The starting design is a 75-residue minibinder that lays its second strand along a strand of the target, an acyl-CoA thioester hydrolase from Sulfobacillus, and rests its first helix on the target's neighboring helices. The structures are all computed, and each change in binding is a prediction drawn from them, with nothing measured.

Target: MLIWRTQVRWAECDVAGIIYHAHLFDWFSESRIQWLMAHDLDYYKILRPRGIELLVRHAEAQFFHAMHPGDLVAVDVELTGLSPTRARFTYRVLRDDITQQETSRGMTEHIFVQQGHASRVDRHNPDLFARFQAAYSQSQ

Starting binder: QDATVEVSRSDGELSIRFSAEGYIRSEQALHRLVIAALLLFPDNPGADSVRVSRREFIENLGYFRRLYRRYLPRR

Predicted complex (target, then binder):
């Protein structure tokens, strides 16, 4: 109970609290990179060599329960939206213990960019878009 | 093209929303903007929400550096 009061009291300037909230987006990014690798869309070996990036257009995070340095957590990432020009991922942050309590959740929406320009990936890289579609269909 | 972070608090829950007119090239830039928005709460203790645009952040870097030093100690 007191932990929620400390977190809600921003006037106390809790450095760990501020760094923690921003750090959640790093966990989203890491989980997304792992998702891409697991679906033959490895960011470093496949996408970047073709000049393809997924750049953030929208992002959201919602925090339900405090987490502290040293807590073990798992991020459940899923591709939940796909079009020729956009990809959307959703994230659930769970305590990595028997409770599996959901502490936070989030969303990122990305624009496909190729060679510095917004791109229809279905036209310019149909083989990669087919991999996105296959992964998206499996998650439905 | 501009981008905005809004941080809000309702019923003891914190939420963050980022939106860009097109997209943001650097996730580090997104993270810095999130930190900037969070640092506004100590200077606005009665607020239920705060927001920072990327343009406002860039135009007021000196102010945000002072907030950072005041509220995010180096140790």

The binder's Leu14, Ile16, Phe18, Ala20 and Ile24 form backbone hydrogen bonds with the target's Phe63, Ala61, Ala59, Arg57 and Val56, respectively. Its first helix covers the target's Ile18, Ala22 and Phe25, while its Arg17 and Glu27 form salt bridges with the target's Glu60 and Arg32. Each mutant is built on the template, the best binder so far, and compared with it.

The first mutant changes arginine 17 to lysine, isoleucine 35 to phenylalanine and leucine 39 to phenylalanine, and its predicted binding is weaker. Lys17 still lies against the target's Glu60, but the salt bridge is gone. Phe35 reaches the target's Ile19 as well as Ala22, whereas Phe39 and the binder's Leu72 both lose hold of the target's Ile18. The rings may be too bulky for this patch, though the cost cannot be assigned to one mutation.

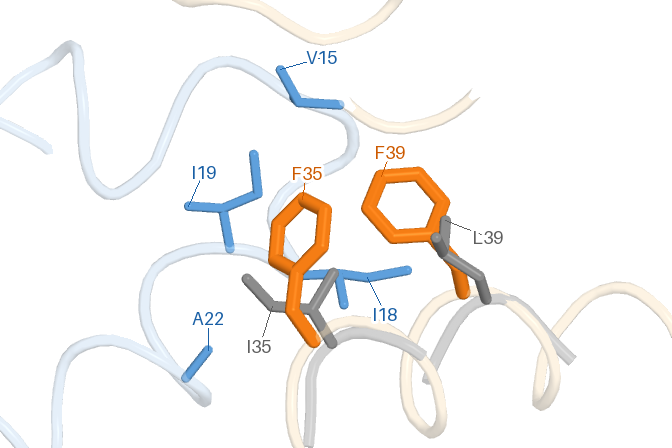
Isoleucine 35 to phenylalanine and leucine 39 to phenylalanine near the target's Ile18, Ile19 and Ala22, with old side chains gray, new ones orange and target residues blue. Each close-up shows one of several predicted models, with close polar atoms joined by dashes; some don't hold up in repeat predictions, and the text doesn't count them.

Changing isoleucine 16 to valine, alanine 20 to isoleucine and glutamate 27 to aspartate is predicted to be very harmful. No reliable bound arrangement emerges, so there are no new contacts to read. In the template, Ile16 touches the target's Phe25 and Phe63, Ala20 pairs with its Arg57, and Glu27 reaches its Ser29 and Arg32. Crowding at position 20 or a shorter reach at 27 could contribute.

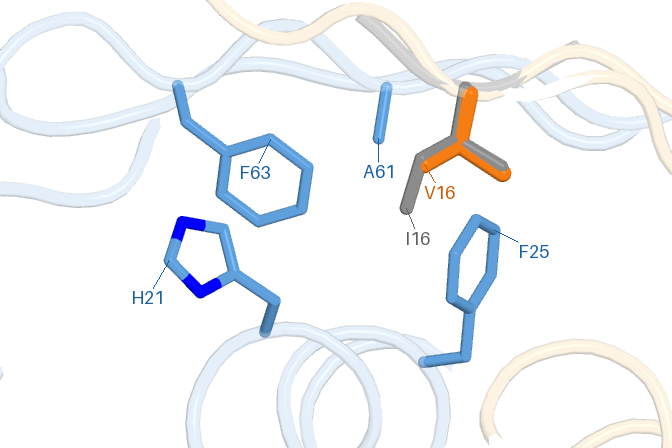
Isoleucine 16 to valine, with the target's Phe25, Ala61 and Phe63.

Glutamate 27 to isoleucine, histidine 31 to asparagine and tyrosine 71 to phenylalanine together are predicted to be harmless. Ile27 gives up the salt bridge to the target's Arg32 and leans on its Asp26 and Ser29. Asn31 preserves the hydrogen bond to the target's Asp26, and Phe71 finds its Ala16 and Ile18. The bridge appears dispensable, at least with this new packing, but there is no gain and the template stays.

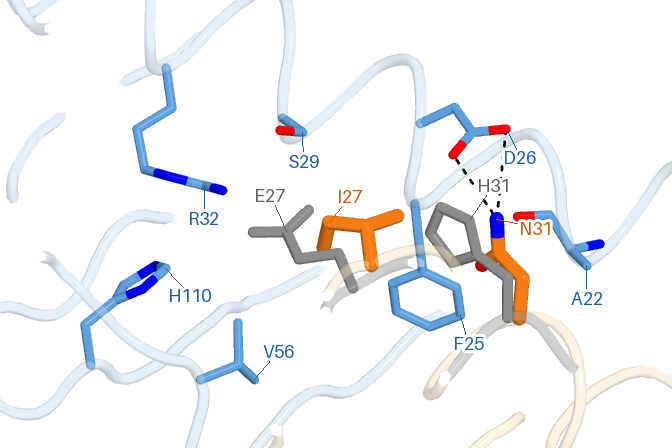
Glutamate 27 to isoleucine and histidine 31 to asparagine, with the target's Ala22, Asp26, Ser29 and Arg32.

With arginine 17 to tyrosine and arginine 25 to tyrosine, the design is expected to be a much weaker binder. Tyr17 touches the target's Glu60 but has no charge to pair with it. Tyr25, in the loop after the strand, gains a backbone hydrogen bond to the target's Val56, while the binder's Tyr23 comes away from the target's Leu55 and Val113. A rearranged loop may be the costlier change.

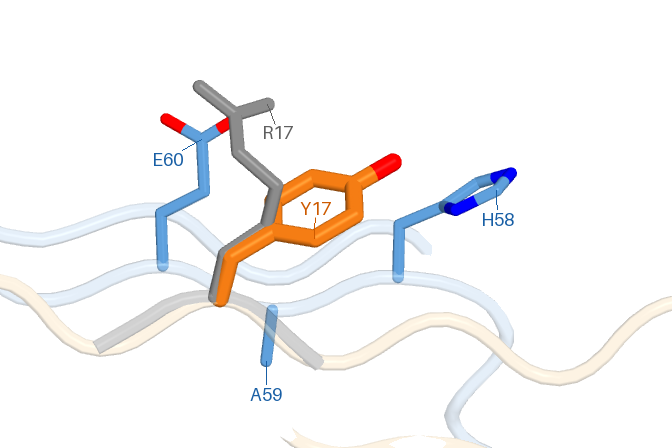
Arginine 17 to tyrosine, beside the target's His58, Ala59 and Glu60.

Glycine 22 to arginine with isoleucine 35 to threonine is computed to be favorable. Arg22 only grazes the target's Arg57 and Ile111, as glycine did, and Thr35 has less contact with the target's Ala22 than isoleucine had. Nearby, the binder's His31 and Leu38 now settle on that alanine, and its Glu21 gains a backbone hydrogen bond to the target's Arg57. A smaller residue at 35 may let the helix seat better, although neither mutation is tested alone. This mutant becomes the template.

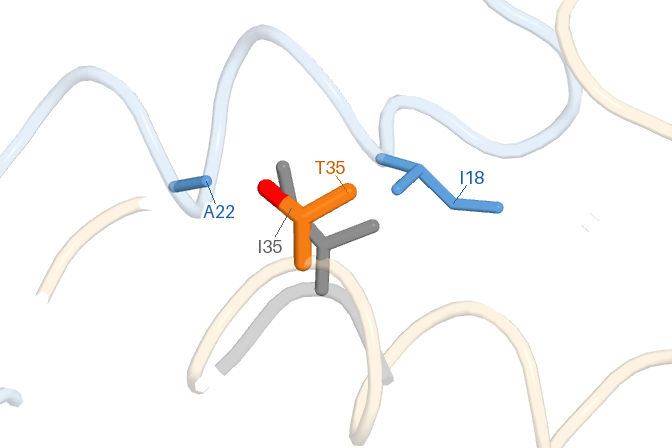
Isoleucine 35 to threonine, facing the target's Ile18 and Ala22.

Serine 15 to phenylalanine, isoleucine 24 to tryptophan and tyrosine 71 to phenylalanine give a far poorer predicted binder. Phe15 and Phe71 add packing on the target's Gln62 and Ile18, and Trp24 keeps the backbone bond to its Val56. However, the binder's Phe18 and Glu21 both lose contact with the target's Arg57. Since Phe71 was tolerated earlier, suspicion falls on the other two rings, which may disturb the strand and loop.

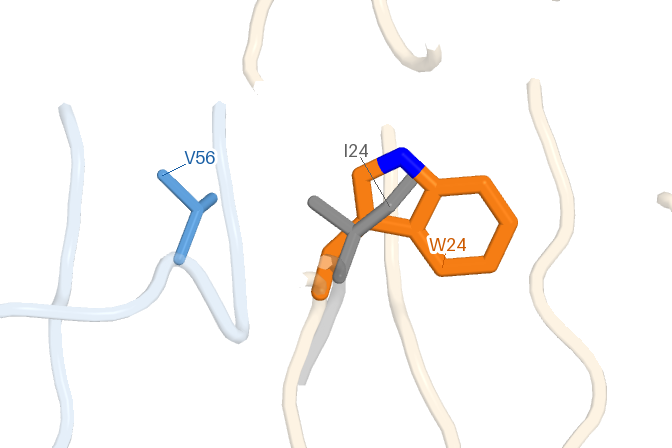
Isoleucine 24 to tryptophan, next to the target's Val56.

Predicted binding is about the same after leucine 72 to proline and arginine 74 to glutamate. The binder's tail takes a new hold, with Pro72 and Glu74 making backbone hydrogen bonds to the target's Val15 and Cys13, and Glu74 lying against its Trp10 and Asp14. Meanwhile the binder's Leu38, Leu39 and residue 72 all leave the target's Ile18. It looks like an even trade, and the template is kept.

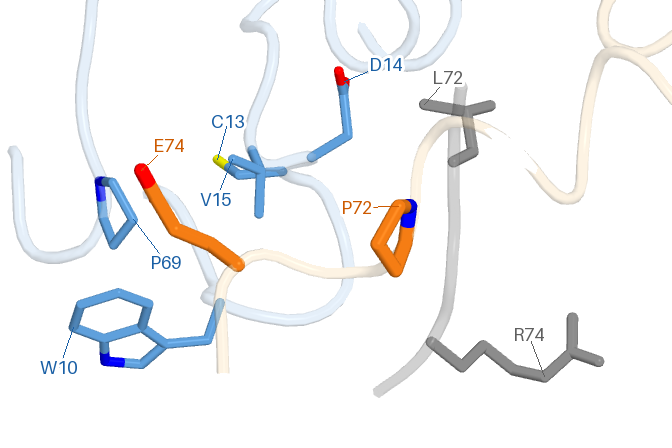
Leucine 72 to proline and arginine 74 to glutamate by the target's Trp10, Cys13, Asp14 and Val15, with the old binder laid onto the new pose.

Alanine 20 to proline with arginine 25 to glutamine is computed to be strongly unfavorable. The prediction fails to place the binder with any certainty. Arg25 hardly touched the target, but Ala20 was paired with the backbone of the target's Arg57. Proline lacks an amide hydrogen and fits poorly in strands, and since the isoleucine mutant also lost its pose, this position may have little tolerance for anything beyond a small, ordinary residue.

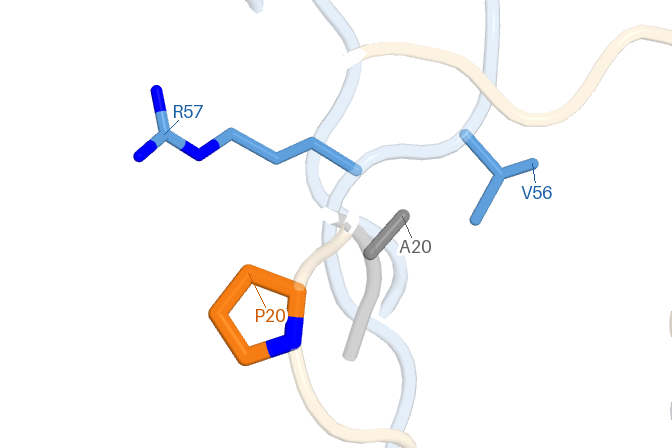
Alanine 20 to proline, opposite the target's Val56 and Arg57.

Predicted binding is much weaker with leucine 14 to glutamine and arginine 22 to phenylalanine. Here too the complex is too uncertain to inspect. Leu14 had rested on the target's His21 and Phe63, and a polar amide is probably a poor substitute between those rings. Arg22 had little contact to lose, but an exposed phenylalanine could unsettle its loop.

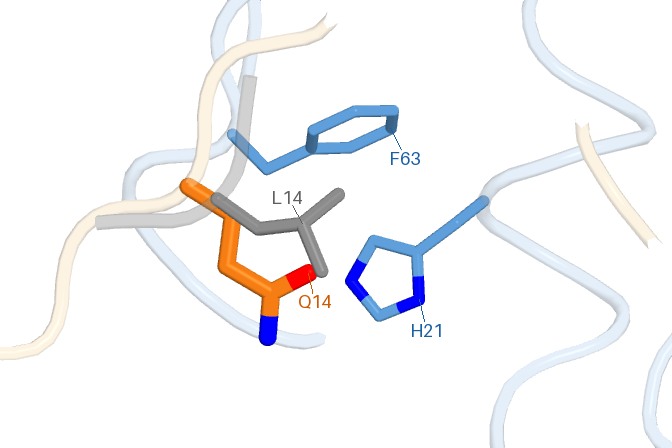
Leucine 14 to glutamine, with the target's His21 and Phe63.

Returning arginine 22 to glycine while changing histidine 31 to lysine is predicted to be harmless. Lys31 stays on the target's Ala22 and replaces the hydrogen bond to its Asp26 with a salt bridge. Gly22 remains at the fringe. This hints that Thr35 mattered more than Arg22 in the earlier gain, unless the new bridge masks a loss. Neither mutation is carried forward.

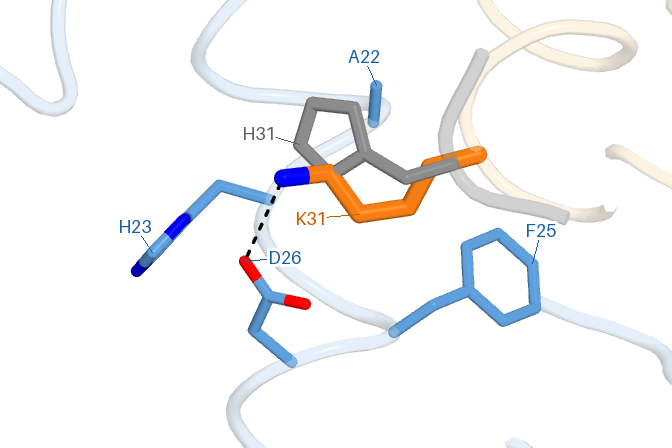
Histidine 31 to lysine, near the target's Ala22 and Asp26.

Arginine 22 to leucine and threonine 35 to asparagine make a much poorer predicted binder. Both new residues only brush the target, and the binder's His31 shifts from the target's Ala22 toward its Asp26, much as in the starting design. Such small changes do not explain so large a drop. Leucine is, however, the second hydrophobic residue at 22 to appear in a much weaker mutant.

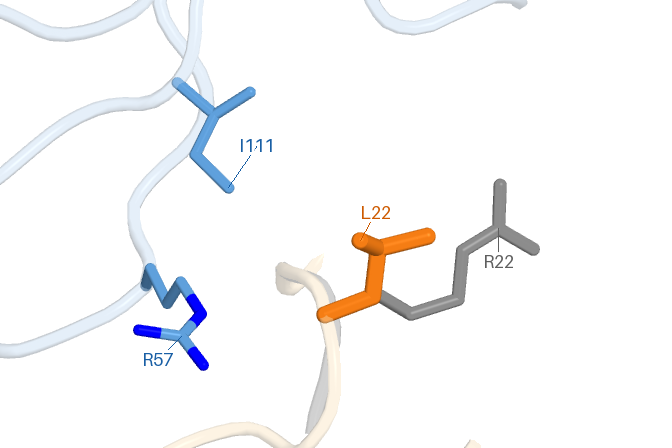
Arginine 22 to leucine, near the target's Arg57 and Ile111.

The combination of glutamate 13 to valine, serine 19 to arginine and proline 42 to alanine is predicted to be helpful. Val13 keeps the contact with the target's Phe64, offering a nonpolar, strand-favoring side chain in place of an acid. Arg19 lies along the target's His58, where serine made a hydrogen bond. Ala42 scarcely meets the target, but removing proline may relax the end of the helix, and the binder's Tyr71 and Leu72 gain contacts with the target's Ile18 and Asp14. The three share the credit and all enter the template.

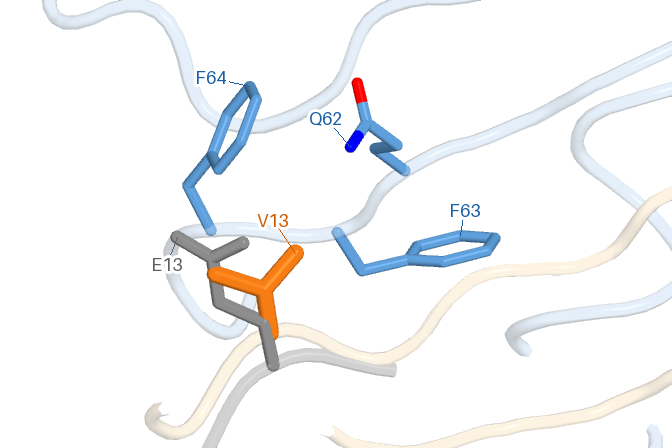
Glutamate 13 to valine, beside the target's Gln62, Phe63 and Phe64.

Isoleucine 16 to valine with arginine 17 to serine leaves predicted binding essentially unchanged, so the template stands. Val16 loses the target's Phe63 but retains its Phe25 and the backbone bond to Ala61. Ser17 largely lets go of the target's Glu60, with which Arg17 no longer forms a salt bridge in this template anyway. The earlier collapse involving Val16 therefore probably owed more to the accompanying mutations.

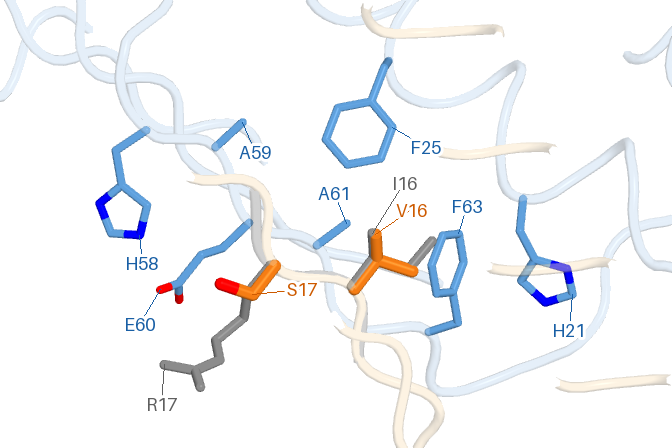
Isoleucine 16 to valine and arginine 17 to serine, with the target's Phe25, Glu60, Ala61 and Phe63.

Leucine 72 to isoleucine and proline 73 to glycine are computed to be neutral and are not kept. Ile72 holds the target's Asp14 and Ile19 but misses its Ile18, and position 73 stays clear of the interface. The binder's Ala42 picks up the target's Ile18 as Leu38 releases it, so the packing seems merely redistributed.

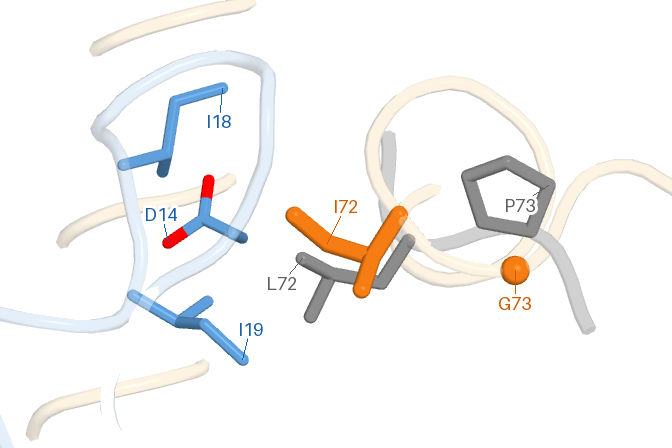
Leucine 72 to isoleucine and proline 73 to glycine, with the target's Asp14, Ile18 and Ile19.

A mutant carrying phenylalanine 18 to leucine and glutamate 21 to arginine is expected to bind about as well as the template, which remains in place. Leu18 loses the ring's broad packing across the target's Val56 to Ala59 but keeps the backbone bond to Ala59. Arg21 makes a backbone hydrogen bond to the target's Arg57, the binder's Leu30 moves onto the target's Phe25, and the salt bridge from Arg17 to the target's Glu60 returns. These may offset the smaller side chain.

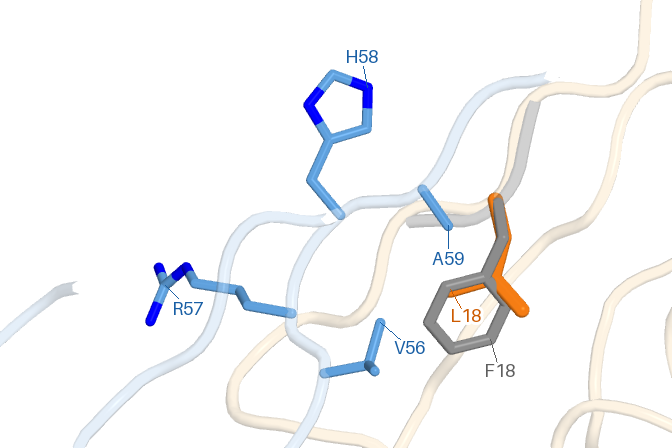
Phenylalanine 18 to leucine, against the target's Val56, Arg57, His58 and Ala59.

Pairing phenylalanine 18 to leucine with alanine 42 to serine is predicted to be harmless, without displacing the template. Ser42, like alanine, only skims the target's Ala16 and Ile18. Leu18 again keeps just its backbone bond, while the binder's Leu30 meets the target's Phe25 and Val56, apparently using space the ring has vacated.

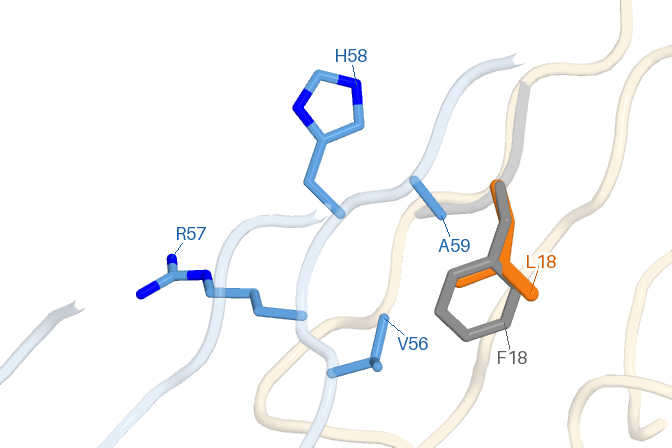
Phenylalanine 18 to leucine, alongside the target's strand from Val56 to Ala59.

When phenylalanine 18 to leucine comes with histidine 31 to methionine, predicted binding is neither stronger nor weaker, and the template is retained. Leu30 fills in as before, and Met31 rests on the target's Ala22 and Asp26. The binder's Glu27 leaves the target's Arg32 and drifts near the like charge of Asp26, while Leu38 and Leu39 slip off the target's Ile18. The contacts do not show why these losses cost so little.

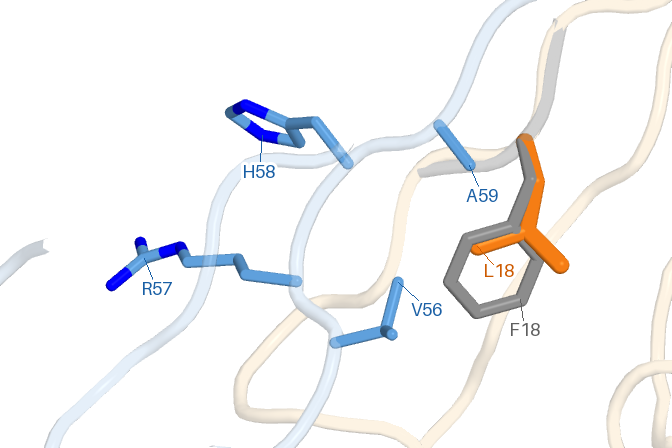
Phenylalanine 18 to leucine, with the target's Val56, Arg57, His58 and Ala59.

Isoleucine 16 to valine, arginine 17 to serine and arginine 54 to methionine are together computed to be neutral. Val16 again keeps the target's Phe25 and Ala61, and Ser17 makes only glancing contact with its strand. Position 54, on the second helix, has no lasting contact with the target as either residue. The template is unchanged.

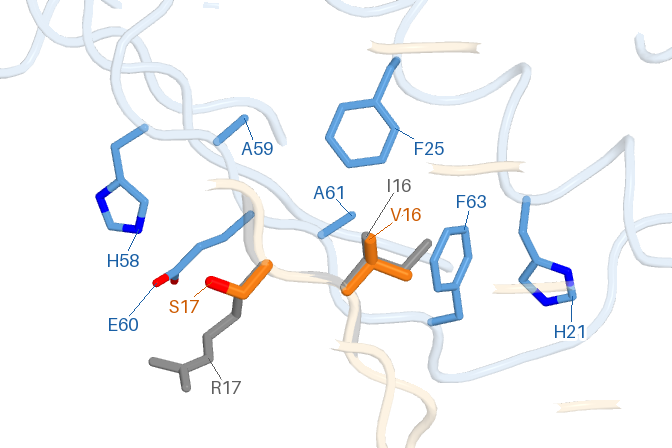
Isoleucine 16 to valine and arginine 17 to serine, near the target's Phe25, His58, Glu60 and Phe63.

The best design overall carries glutamate 13 to valine, serine 19 to arginine, glycine 22 to arginine, isoleucine 35 to threonine and proline 42 to alanine. It is a better predicted binder than the start, with a confidently modelled interface.

Final binder: QDATVEVSRSDGVLSIRFRAERYIRSEQALHRLVTAALLLFADNPGADSVRVSRREFIENLGYFRRLYRRYLPRR

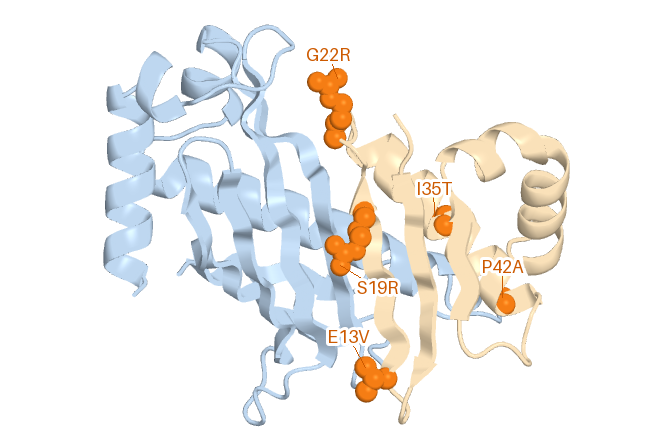
The whole final complex, with the target pale blue, the binder pale orange and side chains that differ from the start as orange spheres.

For this target, the predictions favor a binder that pairs through positions 14, 16, 18, 20 and 24 with the target's backbone from Val56 to Phe63. They favor nonpolar side chains along that edge: leucine at 14, isoleucine or valine at 16, phenylalanine or leucine at 18, alanine at 20 and isoleucine at 24. On the helix, Val34, Leu38 and Leu39 cover the target's Ile18, Ala22 and Phe25, helped by Tyr71 and Leu72 further along the chain. Threonine at 35, valine at 13, arginine at 19 and alanine at 42 accompany the predicted gains, though none is isolated.

Binder positions 27 and 31 accept both polar and nonpolar residues, and no salt bridge appears essential. The changes to avoid, all judged from combined mutations, are proline or a branched side chain at 20, a polar residue at 14, large hydrophobic residues at 22, and new aromatic rings at 15, 17, 24, 25, 35 or 39.